Student: What is the target?

Tutor: It is a bacterial protein containing an AraC effector-binding domain, and this sequence may be just one domain of it.

Student: Here are the sequences.

Target: MMRVEEIEEKTIYGITTRTKNTDEMNLATAKIGLIWQKFDETVDVDYKGRERVYGVYYNYESDANGEFDVLAGYETSNEKLESVKIEKGKYLVFNKTYKENNDDTRVQAIIETWGKIWEYFSNENSQYKRAYKTDFEYYKNSNEIEIYISIQ

Starting minibinder, 89 residues: MREAFKEILRMAKEKKESGEKKLSLSIAYMIFDYVKGYYVLVKRKRIKNLDEAMKSTLEAISSMAKEVFEGRGVDIDEIIERIEKVLSQ

The two are predicted to dock like this:
Amino acid sequence: MMRVEEIEEKTIYGITTRTKNTDEMNLATAKIGLIWQKFDETVDVDYKGRERVYGVYYNYESDANGEFDVLAGYETSNEKLESVKIEKGKYLVFNKTYKENNDDTRVQAIIETWGKIWEYFSNENSQYKRAYKTDFEYYKNSNEIEIYISIQ
Amino acid sequence: MREAFKEILRMAKEKKESGEKKLSLSIAYMIFDYVKGYYVLVKRKRIKNLDEAMKSTLEAISSMAKEVFEGRGVDIDEIIERIEKVLSQ
Repeated sequence: MMRVEEIEEKTIYGITTRTKNTDEMNLATAKIGLIWQKFDETVDVDYKGRERVYGVYYNYESDANGEFDVLAGYETSNEKLESVKIEKGKYLVFNKTYKENNDDTRVQAIIETWGKIWEYFSNENSQYKRAYKTDFEYYKNSNEIEIYISIQ
Repeated sequence: MREAFKEILRMAKEKKESGEKKLSLSIAYMIFDYVKGYYVLVKRKRIKNLDEAMKSTLEAISSMAKEVFEGRGVDIDEIIERIEKVLSQ
């Protein structure tokens, strides 16, 4: 369920915004859903051609409690979109599989996986510590997601 | 959302039984993740908003989580009582 991987630099193209956790807890100020909506309107992702979508968290002001940038995107170069580079380095990878391929089930899987991430890193004795470089959600296939957390 | 409330309640009761009196940071992050995920779906127009009782409860527990993020204490009983009330309706 949890593993360490070495990741090469990778460019993701998408819609980006800057936000913080407290803004995302208020429907009036929440921005993450808006960039995903805009991405949906801008791009028709070719899943059969093996394109995949990513949610990338980057430019952290400090830690998870500060401001950060978030990009909703995919790996295909697109002149209509901004870009971010997933940084080369070590990542702690958390995965989740699910039976039904629908948005509600996929979001639930993402939520549960972030919950495990927070639980793991809230332990001061955890083997790994967050680096807050780039962290990303990878929508691997119709039944599996992975979340990559940059570690020191 | 009802399933999310049940999970938050379960975790809160476990923490209380272990002796915790204040809402933990880990539960505050769990609330954050559920609220964020729900608002992502609403803003993407993939689901409709909650009914008023559920919406009011979501807003109340979000406010409690915000207090914890800001370093203030929240009595763990406040979240347990609030969620039990809406789930009993």

Where is the site?

Tutor: It spans the target's Asn21 to Asp40 and Asp103 to Trp118, combining nonpolar side chains such as Met25, Leu27, Ile111 and Trp118 with acidic Asp40 and Asp103. The binder meets it mainly through helix 2. All structures here are models, and every outcome is a prediction drawn from them, not a measurement. We compare each mutant with the parent sequence, the best design so far.

Student: What does Y39N in helix 2 do?

Tutor: Predicted affinity is about the same, so the parent stays. The binder's Tyr39 lies across the target's Met25, Asn26, Leu27 and Ala30. Asparagine keeps only Leu27 but hydrogen-bonds to the backbone of the target's Glu24, which may offset the lost surface.

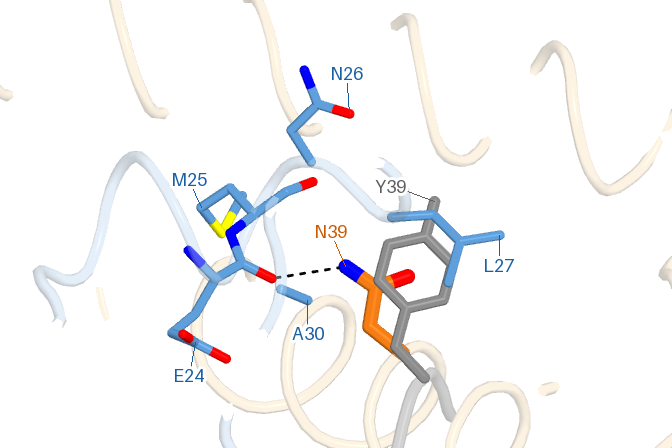
Y39N is shown near the target's Glu24, Met25 and Leu27, with the old side chain gray, the new one orange and target residues blue. The close-ups each come from a single predicted structure, whose polar contacts are dashed; some don't hold up in repeat predictions, and the text doesn't count them.

Student: And K36R and G37A in helix 2, with F69Y in helix 3?

Tutor: The prediction hardly moves, and none is kept. Arg36 retains the target's Ile32 but loses Glu24, while Ala37 makes firmer contact with Ile111 than glycine does. Tyr69 leaves the target's Met25 for Thr22 and Asn65, hydrogen-bonding to the latter's backbone. Gains and losses may cancel.

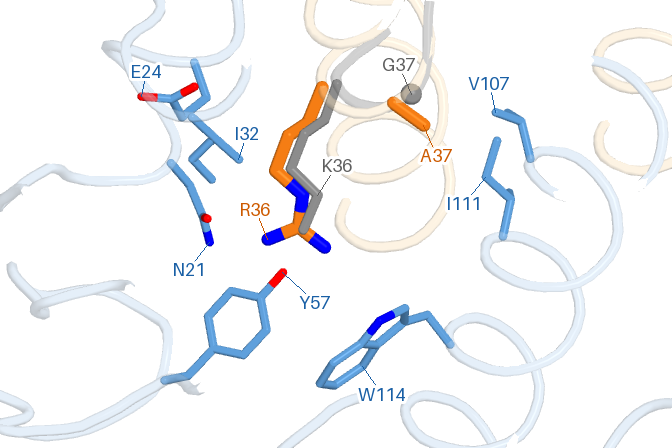
K36R and G37A appear with the target's Glu24, Ile32, Val107 and Ile111.

Student: What about I31V, also in helix 2?

Tutor: Predicted affinity increases, making this the parent sequence. Neither side chain steadily touches the target, so the effect is probably indirect. The binder's Asp33 shifts its hydrogen bond from the target's Trp118 to the Gly115 backbone, and the backbone of binder Lys43 gains one to Gln37. Removing a methyl group may let the helix settle differently.

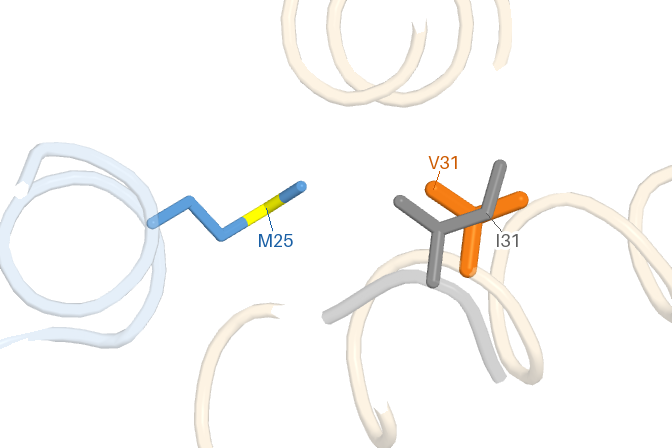
I31V is drawn with the target's Met25.

Student: Suppose we combine K36L, Y39Q, L41W and F69D?

Tutor: That mutant is predicted to bind far worse and is dropped. In the parent, binder Lys36 touches the target's Glu24, and Tyr39 covers Met25 through Leu27, while Leu41 and Phe69 only graze Val107 and Met25, respectively. The mutant has no reliable modeled placement, so its contacts cannot explain the loss.

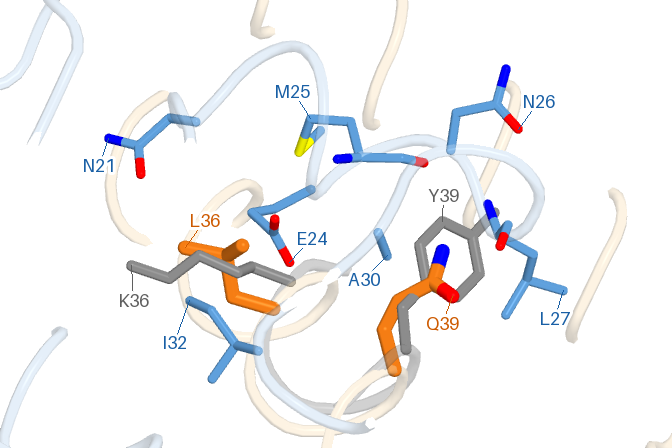
Y39Q and K36L are shown with the target's Glu24, Met25, Asn26 and Leu27.

Student: How does Y39F fare?

Tutor: It comes out far behind in the prediction, so tyrosine stays. Phenylalanine still covers the target's Met25, Asn26 and Leu27, and adds Ala30. Elsewhere, both hydrogen bonds that came with I31V disappear, though other contacts form. Since asparagine is tolerated in the starting design, polarity may matter here, but the local contacts don't explain so large a drop.

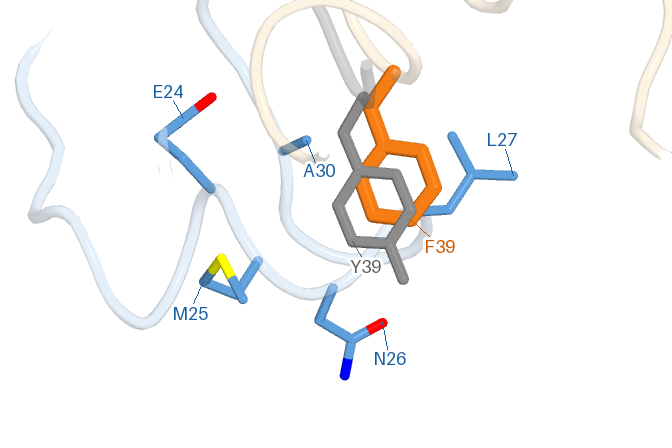
Y39F appears beside the target's Met25, Asn26, Leu27 and Ala30.

Student: What of D33E, G37H and K43H in helix 2, plus K66A in helix 3?

Tutor: Predicted affinity is higher, and all four enter the parent sequence. The longer Glu33 hydrogen-bonds to the target's Trp118 in place of the Gly115 backbone. His37, where glycine offers no side chain, reaches the target's Ile110 and hydrogen-bonds to Glu137. His43 gives up lysine's hydrogen bonds to the target's Leu27 and Ala30 backbones but rests against both residues. Ala66 just brushes Met25. Better filling of the site is plausible, though no one replacement can take the credit.

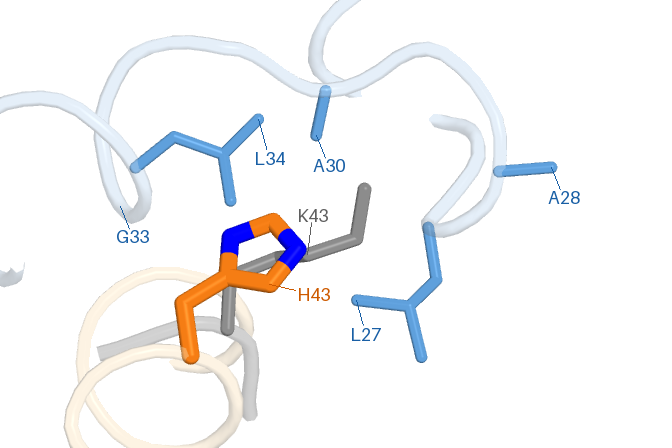
K43H is drawn among the target's Leu27, Ala30, Gly33 and Leu34.

Student: What happens with E33S?

Tutor: Predicted affinity decreases, so Glu33 remains. Glutamate lies against the target's Trp114 and accepts a hydrogen bond from Trp118. Serine only skims Ile111 and Trp114, and is probably too short to supply that bond.

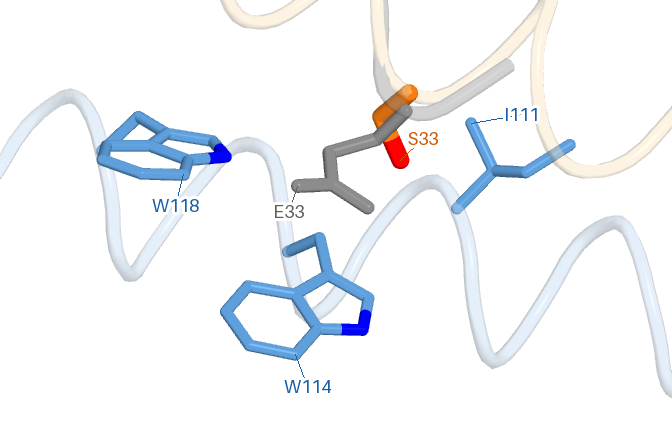
E33S is shown with the target's Ile111, Trp114 and Trp118.

Student: And E3S, in helix 1?

Tutor: Predicted affinity is essentially unchanged, and the parent stands. Both side chains touch the target's Gln108, suggesting that glutamate's charge adds little here.

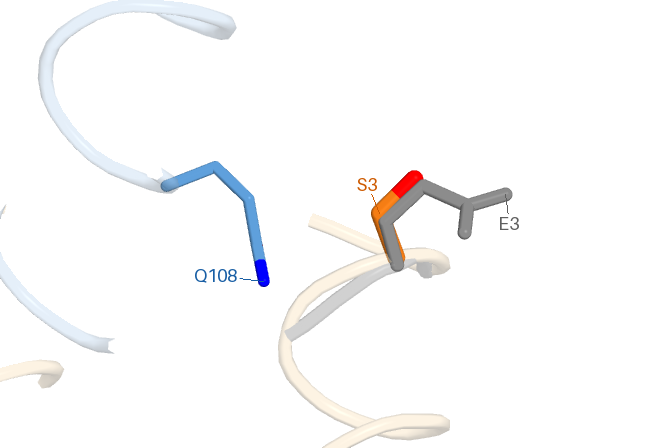
E3S appears next to the target's Gln108.

Student: How about A4G, Y29L, E33Q and S62D, spread over three helices?

Tutor: The mutant ranks far worse in the prediction and is set aside. Gly4 loses alanine's backbone hydrogen bond to the target's Gln108. Leu29 keeps the target's Trp118 but loses Ala64 and a hydrogen bond to Asn65. Gln33 touches Trp118 without bonding to it, and Asp62 lacks serine's bond to the backbone of the target's Met25. These lost hydrogen bonds may add up, but their shares are unknown.

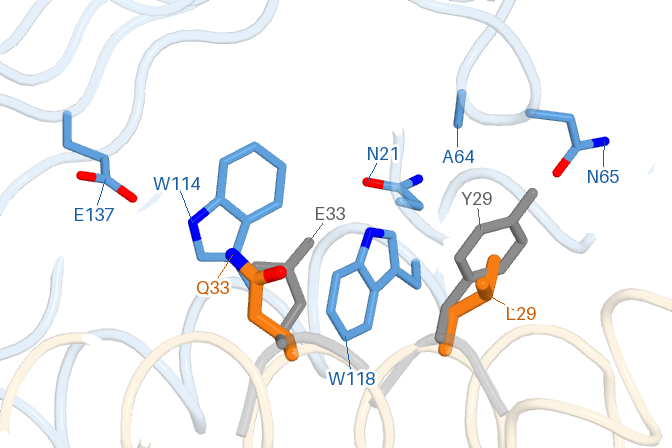
E33Q and Y29L are drawn with the target's Ala64, Asn65, Trp114 and Trp118.

Student: What does K45T do, in the loop after helix 2?

Tutor: Predicted affinity is lower, so lysine stays. Lys45 only grazes the target's Gln37, and threonine only grazes Asp103. The binder's neighboring Arg46 also stops resting against Asp103. Losing a positive charge near this acidic patch may hurt, though the direct contacts say little.

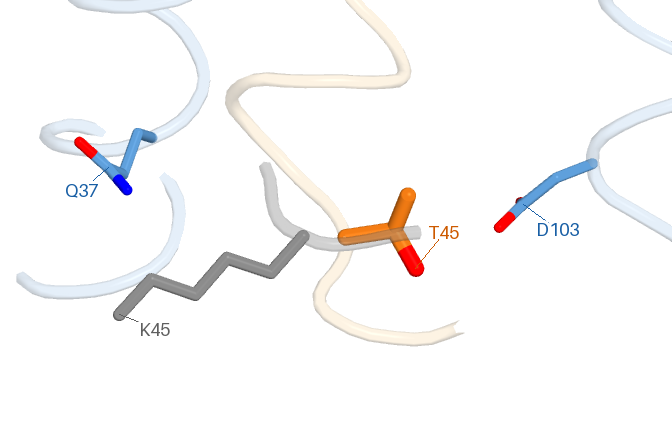
K45T is shown near the target's Gln37 and Asp103.

Student: What about E3R?

Tutor: It comes out ahead in the prediction and becomes the parent sequence. Arginine still touches the target's Gln108. The binder's Tyr34 gains a hydrogen bond to Gln108 as Ala4 loses one, and binder Glu7 is no longer close to the target's like-charged Glu112. Because serine makes no difference, arginine's positive charge or reach probably matters more than removing glutamate.

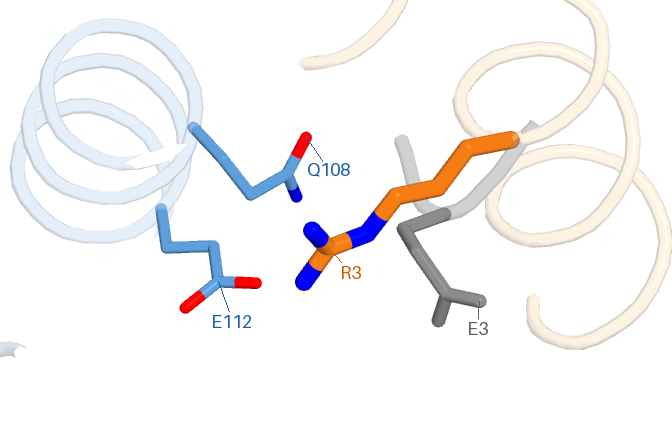
E3R appears with the target's Gln108 and Glu112.

Student: And Y29F, Y39R, V40I and S62G together?

Tutor: This mutant is predicted to bind worse, and none carries forward. Phe29 keeps the target's Trp118. Arg39 hydrogen-bonds to the target's Glu24 backbone but leaves Met25 and Asn26. Ile40 trades the target's Gly33 for Trp36, and Gly62 loses the bond to Met25. Binder Val42 and His43 also lose Leu27, so poorer coverage of that loop may contribute.

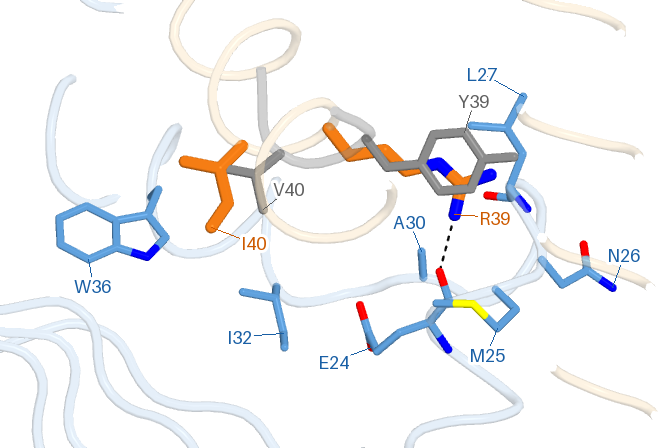
Y39R and V40I are drawn with the target's Glu24, Leu27, Ile32 and Trp36.

Student: What does Y29M do alone?

Tutor: Predicted affinity decreases sharply, so Tyr29 stays. Both side chains touch the target's Trp118, and the contacts don't account for the drop. A rigid tyrosine ring may suit that tryptophan better than a flexible chain does.

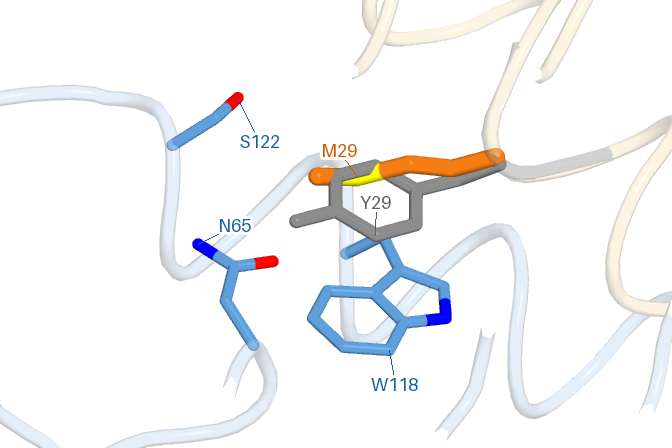
Y29M is shown with the target's Asn65, Trp118 and Ser122.

Student: How do F32M in helix 2 and E59Q and S62G in helix 3 fare?

Tutor: Predicted affinity increases, and all three join the parent sequence. Met32 keeps phenylalanine's contacts with the target's Asn21 and Met25 and also reaches Trp118. Gln59 brushes the target's Met25 through Leu27, where glutamate has no steady contact. Gly62 gives up the bond to Met25, while binder Lys36 gains one to Asn21. Methionine may help by bridging both sides of the site, but its effect is not isolated.

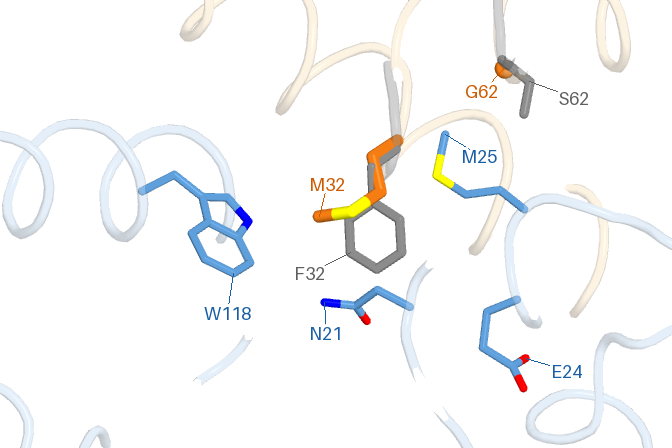
F32M and S62G appear with the target's Asn21, Met25 and Trp118.

Student: What about Y29F, Y39M, H43K and G62E?

Tutor: Predicted affinity is far lower, and the parent stands. Phe29 retains the target's Trp118, but Met39 keeps only Leu27, losing Met25 and Asn26. Lys43 regains its hydrogen bonds to the target's Leu27 and Ala30 backbones while the bond to Gln37 goes, and Glu62 rests against Met25. Losing both tyrosines may be costly, as the single replacements Y39F and Y29M suggest.

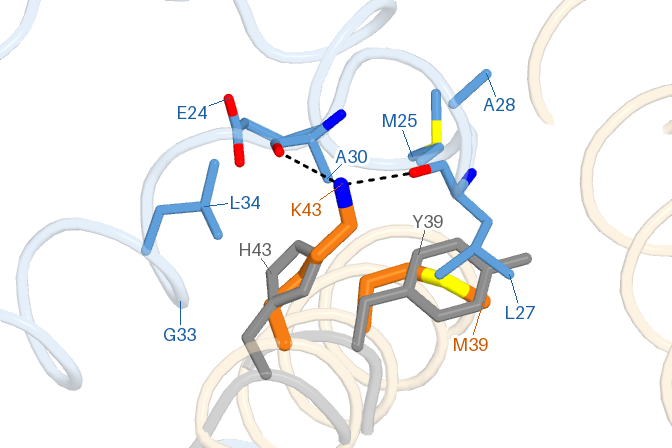
H43K and Y39M are drawn with the target's Met25, Leu27, Ala30 and Leu34.

Student: Which design is best overall?

Tutor: The one carrying E3R, I31V, F32M, D33E, G37H, K43H, E59Q, S62G and K66A. It is predicted to bind far better than the start, with a confidently modeled interface.

Final sequence: MRRAFKEILRMAKEKKESGEKKLSLSIAYMVMEYVKHYYVLVHRKRIKNLDEAMKSTLQAIGSMAAEVFEGRGVDIDEIIERIEKVLSQ

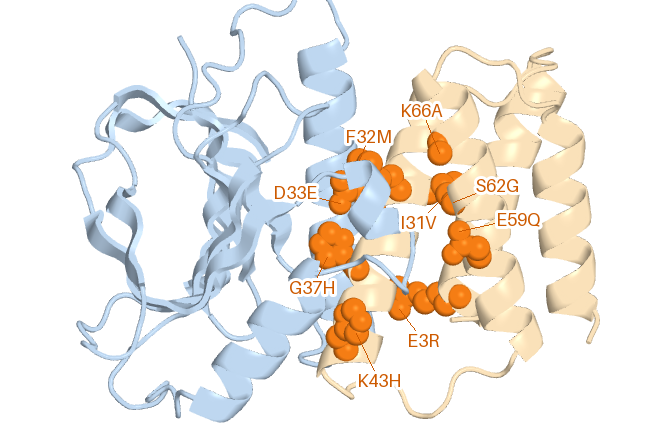
The whole final complex shows the target in pale blue, the binder in pale orange and the side chains that differ from the start as orange spheres.

Student: So what does this target want from a binder?

Tutor: The predictions favor a helix that spans both sides of the site. On one side, binder Tyr29 meets the target's Trp118, and Glu33 is long enough to hydrogen-bond to it, with Tyr34 and His37 against Ile111. On the other, binder Val35, Tyr39, Val40 and His43 cover the target's stretch from Met25 to Leu34, and Lys36 bonds to Asn21. Met32 links the sides, though it and the histidines are supported only as parts of combinations.

They also favor positive charge toward the acidic edge: binder Arg44 and Arg46 pair with the target's Asp40, Arg46 with Asp103, and Arg3 with Asp104, while Lys45 is worth keeping. Valine is preferred to isoleucine at binder position 31, even without a steady contact.

The predictions argue against methionine at binder position 29, serine at 33, phenylalanine at 39 and threonine at 45. Every mutant lacking Tyr29 falls behind, so keep it even when a replacement appears to touch the same target residue.